Q: The target is Apoptosis-associated speck containing a CARD, from Pelobates.

Its sequence is: MCFTVRDVLVRNLEELGERNFKKFRNKLNEFPVIEPYRSIPKARLEKADEDDVADLILAAYSNPYGVTVTLEVLRQIDQNRIAEKLEQDLETASNYKKPSNGHKLAGMMGTQRADTGAEHFVDRHRAELISRMGLVDPILDDLLSRKLLTDEHYSIVRSKATSQDKMRELYGFSRSWGVGDKDTFYQILRKHNEPLIVDLERSGSC

The starting minibinder is: SDDDSDADPGTTPEERMARLRRYLRVGKLFLAMFQRMLAGDPGDEELAEYVRRDKRFIRLLKRKMRRVARKIRAAAAQ

This is the structural model for those sequences.
């Protein structure tokens, strides 16, 4: 195999460049890891190069959790392009004999990512989300707070008489959203109606 | 005893469960991948260690998920 998990991490961390790699190390130190894992001490990270950091991550967290932490830190420092490339590189490295179930590593991590032009989860399930999402106003409040809606757009959607009409109008504004914005929308939907989102995930077979 | 919250104090038990389910899916995928690679190269001690660490990680996640599930049930009984 041409790649290992370590080599994939190093390659992608090297693409950050010096300034963003420093941001990565700082955010990694702050990242709230699940117990019994411990954050990597700042002293060990301050002078670590990309090879050192990859080794520290995999030693501290194992391969699956180490990759998860790396992806989440990359996204928190706004390096979504590198996070997407890391996922693609891991899929390439693991592509020896894949079941034909069709989803990518990132989709398995609960956020819809890097679909190769395929519809985002929120778009694939538009009809079900419109018909079954009952309480929309708290979702609108979170969307406004995260700047996915302007005050004007928020007022327009909020003014609709039914939850269904609110969702329909909201989807009208969603045409301007990038994949990252739709991921945020997904997270907000899941926060407010996890049973519906989990049910739709189980029925999805993209 | 105390609330063993592994995430920020601002997360709900439902949010923690969703995160743990994501981690479990990733852990199972890596385990399957490393087991296939190890079958093709059985003497690779690094791969064997990856498999062992992945299995430990999966057991940890399942234990945490049971703990979070109890908290969700307790809150629902209110």
């Amino acid at each position: 195999m041409c790649f290992t998990v370590r080599d994939v991490l190093v390659r992608n961390l090297e693409e950050l460049g010096e300034r963003n790699f420093k941001k990565f190390r700082n955010k990694l130190n702050e990242f709230p890891v699940i117990e019994p894992y411990r954050s990597i001490p700042k002293a060990r990270l301050e002078k670590a190069d990309e090879d050192d950091v990859a080794d520290l991550i995999l030693a501290a967290y194992s391969n699956p959790y180490g990759v998860t932490v790396t992806l989440e830190v990359l996204r928190q420092i706004d390096q979504n392009r590198i996070a997407e490339k890391l996922e693609q590189d891991l899929e390439t490295a693991s592509n020896y004999k894949k079941p034909s179930n069709g989803h990518k590593l990132a989709g398995m991590m609960g956020t819809q990512r890097a679909d190769t032009g395929a519809e985002h989860f929120v778009d694939r399930h538009r009809a079900e989300l419109i018909s079954r999402m009952g309480l929309v106003d708290p979702i609108l409040d979170d969307l406004l707070s995260r700047k996915l809606l302007t005050d004007e757009h928020y007022s327009i959607v909020r003014s609709k008489a039914t939850s269904q009409d609110k969702m329909r109008e909201l989807y009208g504004f969603s045409r301007s959203w990038g994949v990252g914005d739709k991921d945020t929308f997904y997270q907000i939907l899941r926060k407010h109606n996890e049973p519906l989102i989990v049910d739709l995930e189980r029925s999805g077979s993209c | 005893s105390d609330d063993d919250s592994d995430a920020d104090p601002g997360t709900t038990p439902e949010e923690r469960m969703a995160r743990l389910r994501r981690y479990l899916r990733v852990g199972k995928l890596f385990l399957a991948m490393f087991q296939r690679m190890l079958a093709g190269d059985p003497g690779d001690e690094e791969l064997a260690e990856y498999v062992r660490r992945d299995k430990r990680f999966i057991r940890l996640l399942k234990r945490k998920m049971r703990r979070v599930a109890r908290k969700i049930r307790a809150a629902a009984a209110q």

A: All structures and outcomes here come from comparing computed models of the interface, not from measurement.

Q: What happens with binder Arg53 to Asn, in helix 2?

A: The mutant ranks about level with the start, which remains the incumbent. Arg53 hydrogen-bonds to the backbone of target Ala59 and rests against Ser62. Asn makes no lasting contact and the pose shifts, suggesting that the arginine brings little net benefit.

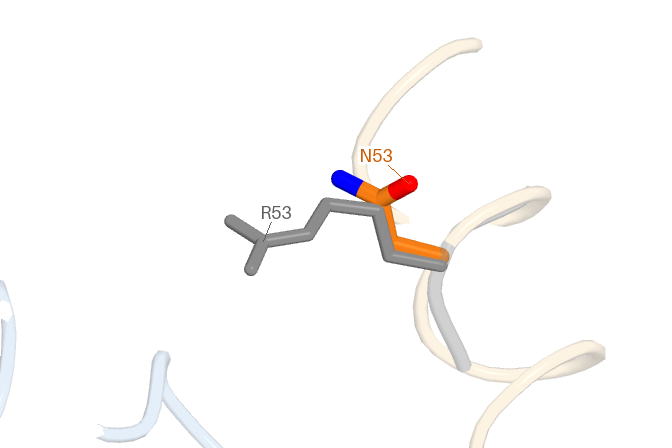
Binder Arg53 to Asn, with the old side chain gray and the new orange; target residues, blue in close-ups, are too distant to appear here. In every panel, a dashed line is a polar contact in that particular model; the text counts only contacts that most of the models share.

Q: And Arg53 to Tyr with Leu60 to Lys, both in helix 2?

A: That pair ranks far lower, with no reliable pose. Besides replacing Arg53, it puts a charge where leucine lies against target Pro36 and Tyr37. That may suit those rings poorly, but neither substitution is isolated.

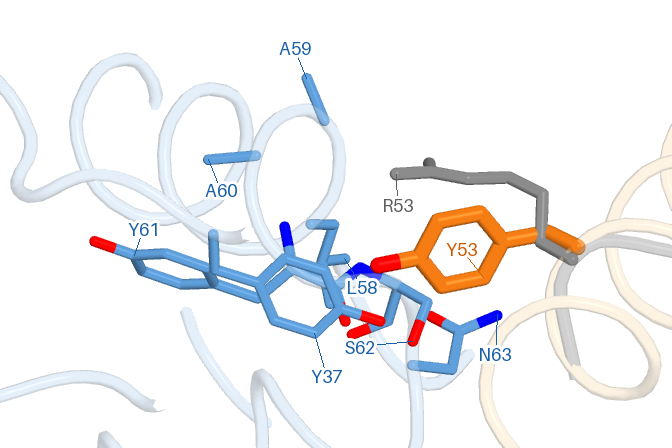
Binder Arg53 to Tyr, overlaid on the earlier pose near target Ala59 and Ser62.

Q: What about Leu29 to Lys in helix 1 and Tyr50 to Arg in helix 2?

A: It ranks lower. Leu29 only grazes target Leu105 and Met108, as Tyr50 does target Asn63. The mutant cannot be placed with confidence, and such faint contacts do not explain why.

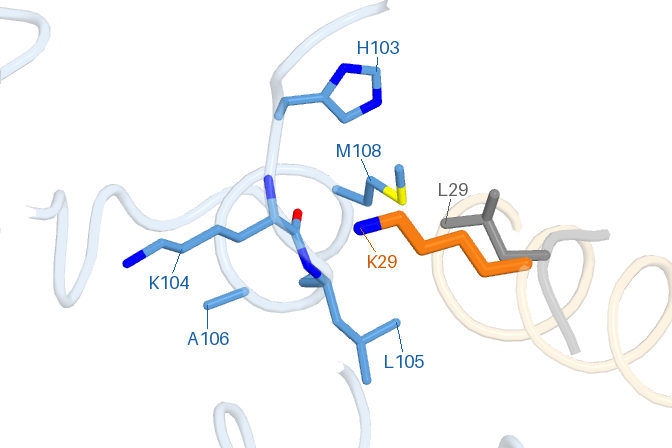
Binder Leu29 to Lys, overlaid on the earlier pose near target Leu105 and Met108.

Q: How does Val26 to Phe with Phe30 to Asn fare, in helix 1?

A: It falls far below the incumbent, and its pose is uncertain. Val26 touches target Pro64, while Phe30 covers target Val5, Asn63, Pro64 and Val67. Extra bulk at one position or polarity at the other could disrupt this largely nonpolar patch.

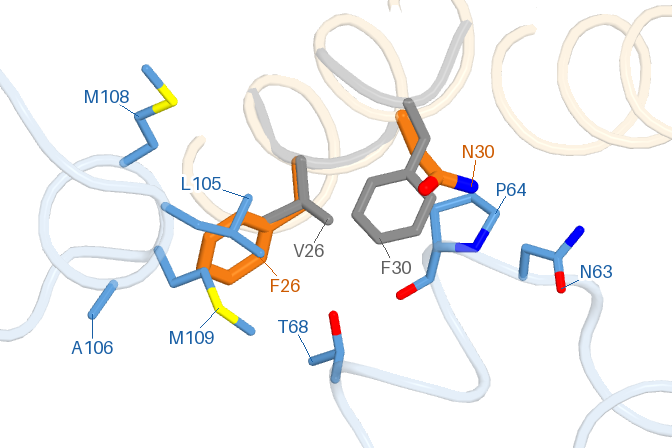
Binder Val26 to Phe and Phe30 to Asn, overlaid on the earlier pose near target Asn63, Pro64 and Thr68.

Q: And Arg19 to Lys, in helix 1?

A: This mutant ranks far lower and has no dependable pose. The charge is unchanged and Arg19 has no stable target partner, so the contacts offer no explanation.

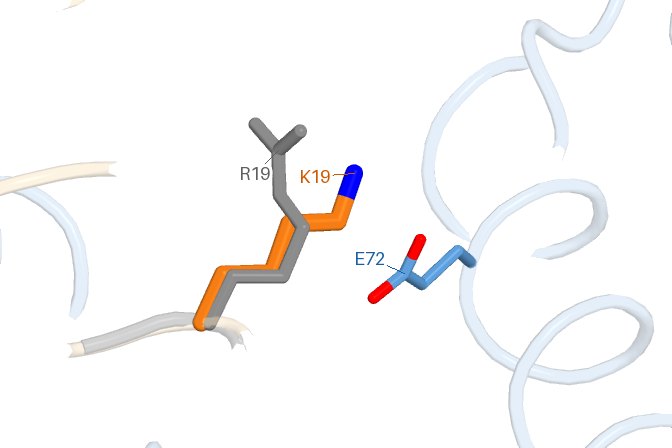
Binder Arg19 to Lys, overlaid on the earlier pose near target Glu72.

Q: What of Leu29 to Pro with Phe57 to Arg, one in each helix?

A: Together they rank far lower, leaving the placement unclear. Proline may distort helix 1, and arginine replaces a ring nestled against target Tyr37, Pro64 and Tyr65. Either could be responsible.

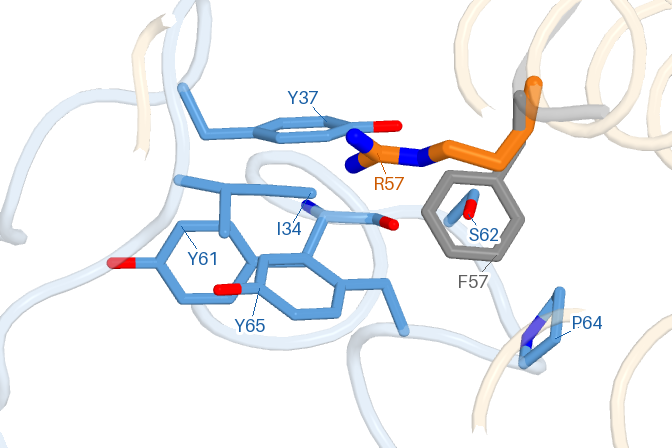
Binder Phe57 to Arg, overlaid on the earlier pose near target Tyr37, Pro64 and Tyr65.

Q: How about Arg22 to Trp, in helix 1, with Arg53 to Val?

A: The rank is much lower, and no trustworthy pose emerges. Arg22 lies against target Met109, and Arg53 reaches target Ala59 and Ser62. Both flexible, charged side chains become hydrophobic, and their effects cannot be separated.

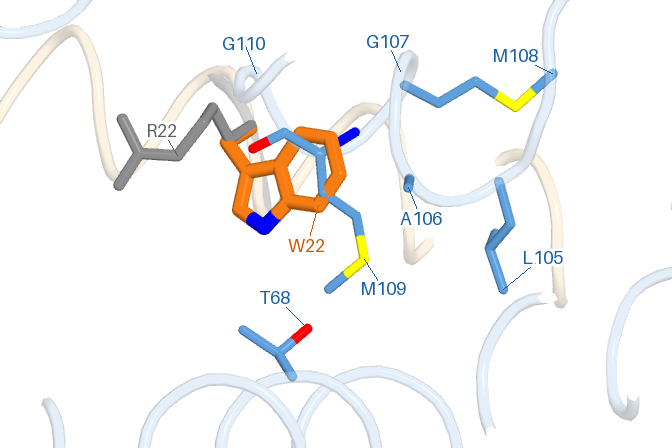
Binder Arg22 to Trp, overlaid on the earlier pose near target Met108 and Met109.

Q: And Arg53 to Glu?

A: It ranks higher and becomes the incumbent. Glu gives up the hydrogen bond to target Ala59 and only brushes Ser62. As the binder shifts, its Val26 meets target Val67 and its Leu29 meets target Ser94, so the gain may come from reseating helix 1.

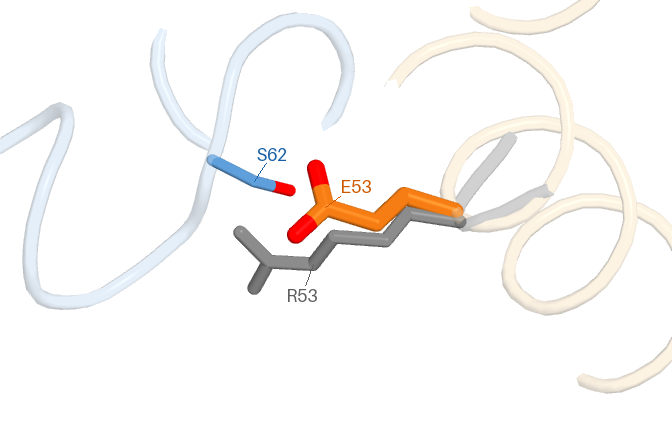
Binder Arg53 to Glu beside target Ser62.

Q: On that background, what does Lys64 to Tyr do in helix 2?

A: The mutant ranks lower. Both side chains touch target Ile34, and although the pose moves, the contacts leave the drop unexplained.

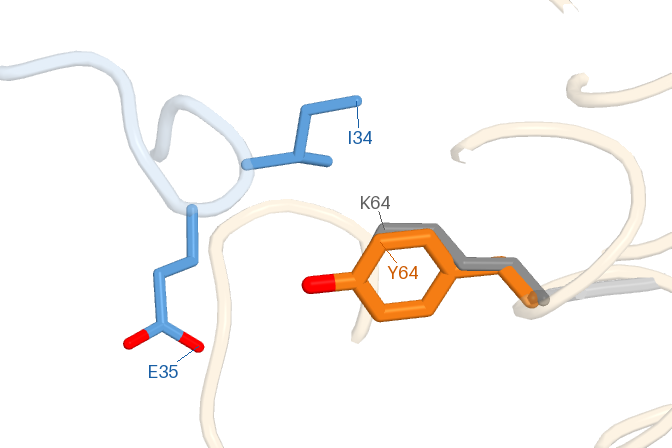
Binder Lys64 to Tyr beside target Ile34 and Glu35.

Q: What about Phe57 to Trp?

A: That ranks far lower. Trp still meets target Tyr37, Pro64 and Tyr65, but binder Val26 leaves target Pro64 and binder Leu60 leaves target Pro36. The larger ring seems to displace the binder, at a cost that a new salt bridge from its Arg25 to target Glu91 does not offset.

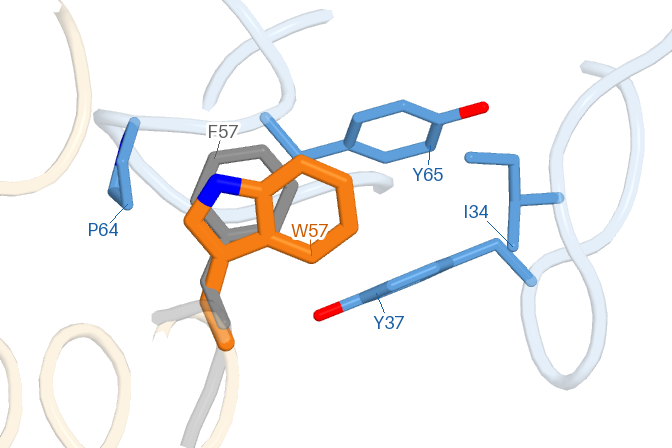
Binder Phe57 to Trp among target Tyr37, Pro64 and Tyr65.

Q: And Leu29 to Arg?

A: It comes in lower than the incumbent. Leucine now rests on target Leu90 and Ser94, whereas arginine forms salt bridges with target Glu87 and Glu91. The pose shifts and binder Val26 loses target Val67. Nonpolar packing may be worth more here than charge pairing.

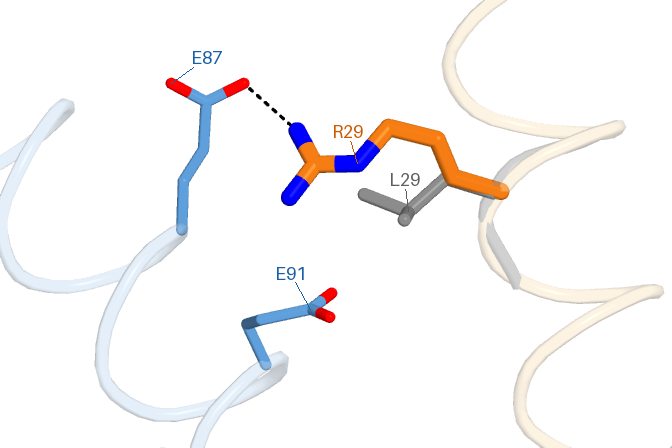
Binder Leu29 to Arg beside target Glu87 and Glu91.

Q: How does Asp8 to Phe, in the N-terminal loop, do with Arg19 to Lys?

A: This mutant ranks far higher, and both substitutions carry forward. Asp8 hardly reaches target Pro32, but Phe8 lies against target Ile34, a good hydrophobic match. Lys19 forms a salt bridge with target Glu72.

In the shifted pose, binder Ala7 and Pro9 meet target Ile34 and Pro32 respectively, and binder Asp4 hydrogen-bonds to the backbone of target Glu35, though binder Val26 loses target Val67. Since Lys19 alone ranks far lower on the starting design, loop anchoring is a plausible cause, but no mutant isolates Phe8.

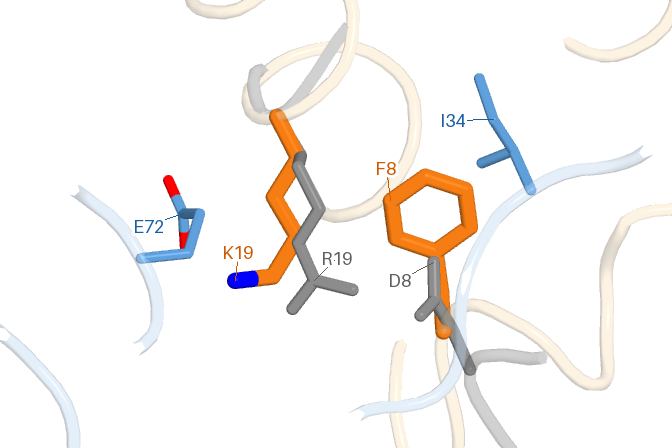
Binder Asp8 to Phe and Arg19 to Lys, with target Ile34 and Glu72.

Q: What about Phe30 to Ile with Pro42 to Leu, in the loop between the helices?

A: The pair ranks higher and takes over as incumbent. Ile30 keeps target Leu90 but gives up the ring's contacts with target Val5, Asn63, Pro64 and Val67. Binder Val26 moves from target Pro64 to Val67, while binder Leu29 and Arg36 gain target Glu91 and Ser94 respectively. Position 42 has no consistent contact either way, but could act indirectly, so the credit stays with the pair.

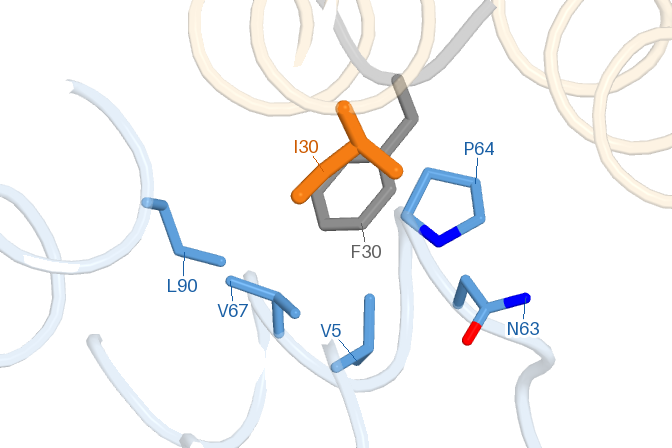
Binder Phe30 to Ile, with target Val5, Pro64, Val67 and Leu90.

Q: And Val26 to Ala with Phe34 to Val, both in helix 1?

A: They rank far lower. Ala26 loses target Val67 and merely skims Pro64 and Thr68, while Val34 loses the ring's hold on target Val5 and Asn63. Binder Ile30 picks up target Val5 and Pro64, but binder Leu29 and Arg36 lose their recent gains. The smaller side chains probably leave this face underfilled.

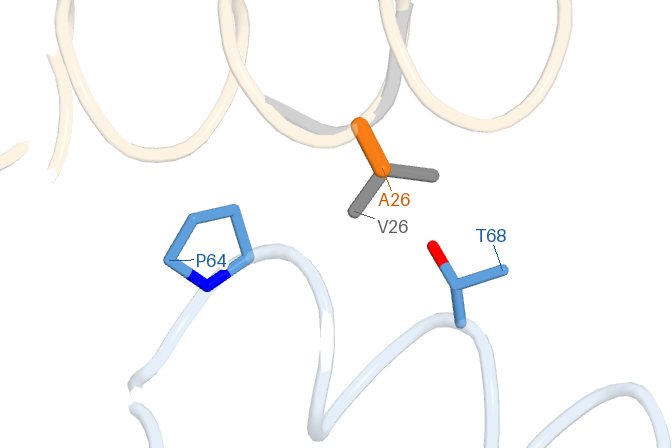
Binder Val26 to Ala near target Pro64 and Thr68.

Q: What comes of Tyr23 to Ala, in helix 1, with Phe57 to Ile?

A: A far lower rank, with no convincing pose. Tyr23 lies against target Tyr65, Thr68 and Glu72, and Phe57 against target Tyr37, Pro64 and Tyr65. Removing both rings likely strips packing from around target Tyr65, though each one's share is unknown.

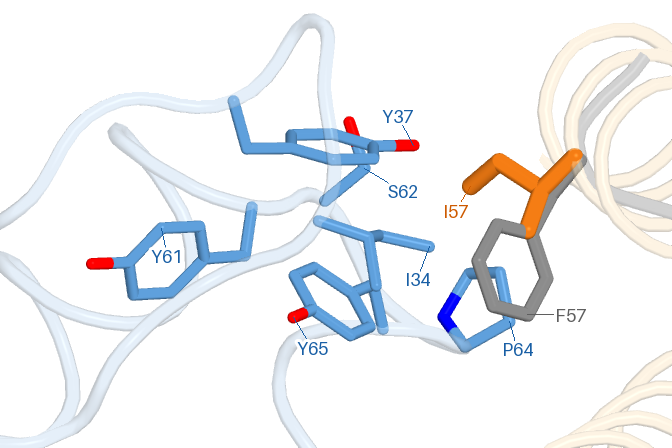
Binder Phe57 to Ile, overlaid on the earlier pose near target Tyr37, Pro64 and Tyr65.

Q: How about Met37 to Gln, in helix 1?

A: The rank is essentially unchanged, so the incumbent stays. Packing against target Cys2 gives way to a hydrogen bond with the backbone of target Phe3, and binder Arg36 stops packing against target Ser94. The exchange appears roughly even.

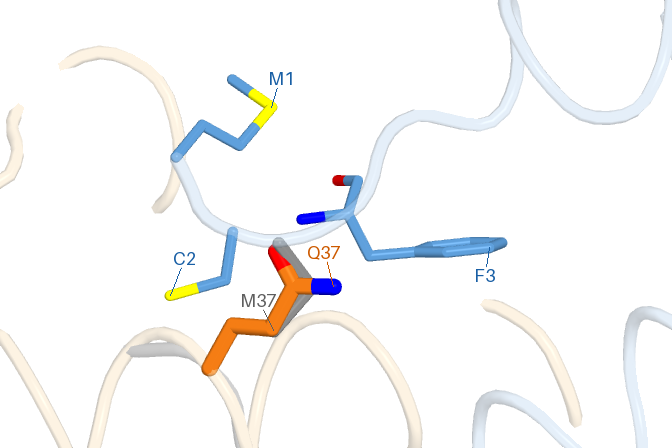
Binder Met37 to Gln beside target Cys2 and Phe3.

Q: And Arg22 to Gln with Val26 to Thr?

A: This mutant roughly ties with the incumbent and is not kept. Gln22 loses the salt bridge to target Glu72, but also removes a positive charge near target Arg75. Thr26, shaped like valine, keeps target Val67 and adds Thr68. In the shifted pose binder Lys19 pairs with target Glu72, which may compensate.

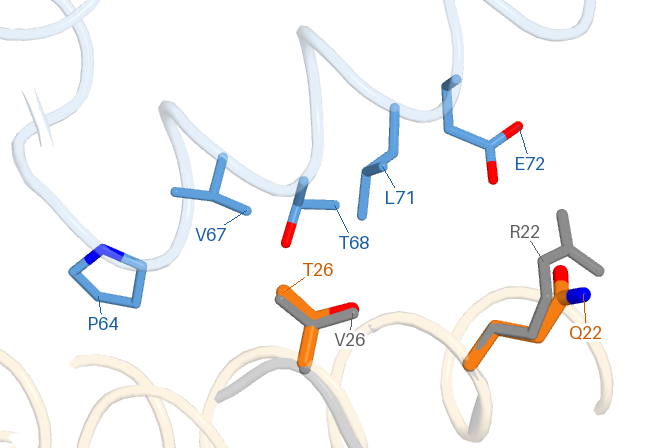
Binder Arg22 to Gln and Val26 to Thr, with target Val67, Thr68 and Glu72.

Q: Which design ranks highest overall?

A: The one carrying Asp8 to Phe, Arg19 to Lys, Phe30 to Ile, Pro42 to Leu and Arg53 to Glu. It ranks far higher than the start, and its interface is predicted with confidence.

Its sequence is: SDDDSDAFPGTTPEERMAKLRRYLRVGKLILAMFQRMLAGDLGDEELAEYVREDKRFIRLLKRKMRRVARKIRAAAAQ

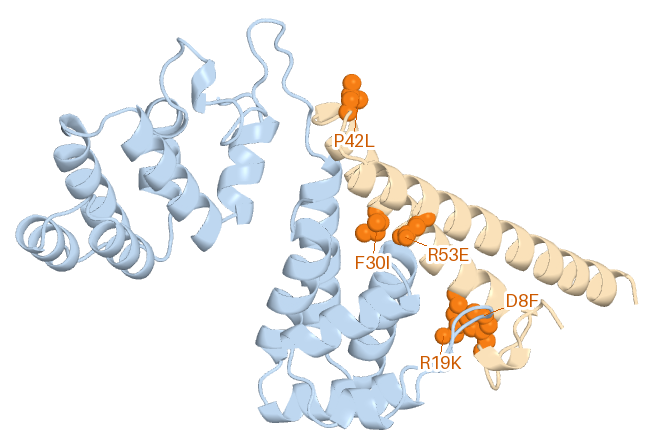
The final complex, with the target pale blue, the binder pale orange and side chains that differ from the start as orange spheres.

Q: What does this target want from a binder?

A: The predictions favor a broad, closely fitted nonpolar face. Binder Tyr23 and Phe57 supply aromatic rings around target Tyr65, and binder Phe34 covers target Val5 and Asn63. Medium-sized side chains at binder positions 26, 29 and 30 meet target Val67 and Leu90. A loop bearing Phe8 lies along target Pro32 to Glu35.

Around that face, binder Arg22 pairs with target Glu72 and binder Arg25 with target Glu87 and Glu91, though Arg22 appears replaceable. Glu is favored at binder position 53, and either Met or Gln suits position 37.

In the binder, the predictions disfavor Trp at 57, Arg at 29 and Tyr at 64, along with paired substitutions that shrink 23 and 57 or 26 and 34. Lys19 appears to depend on its context, and an added salt bridge does not reliably make up for lost packing.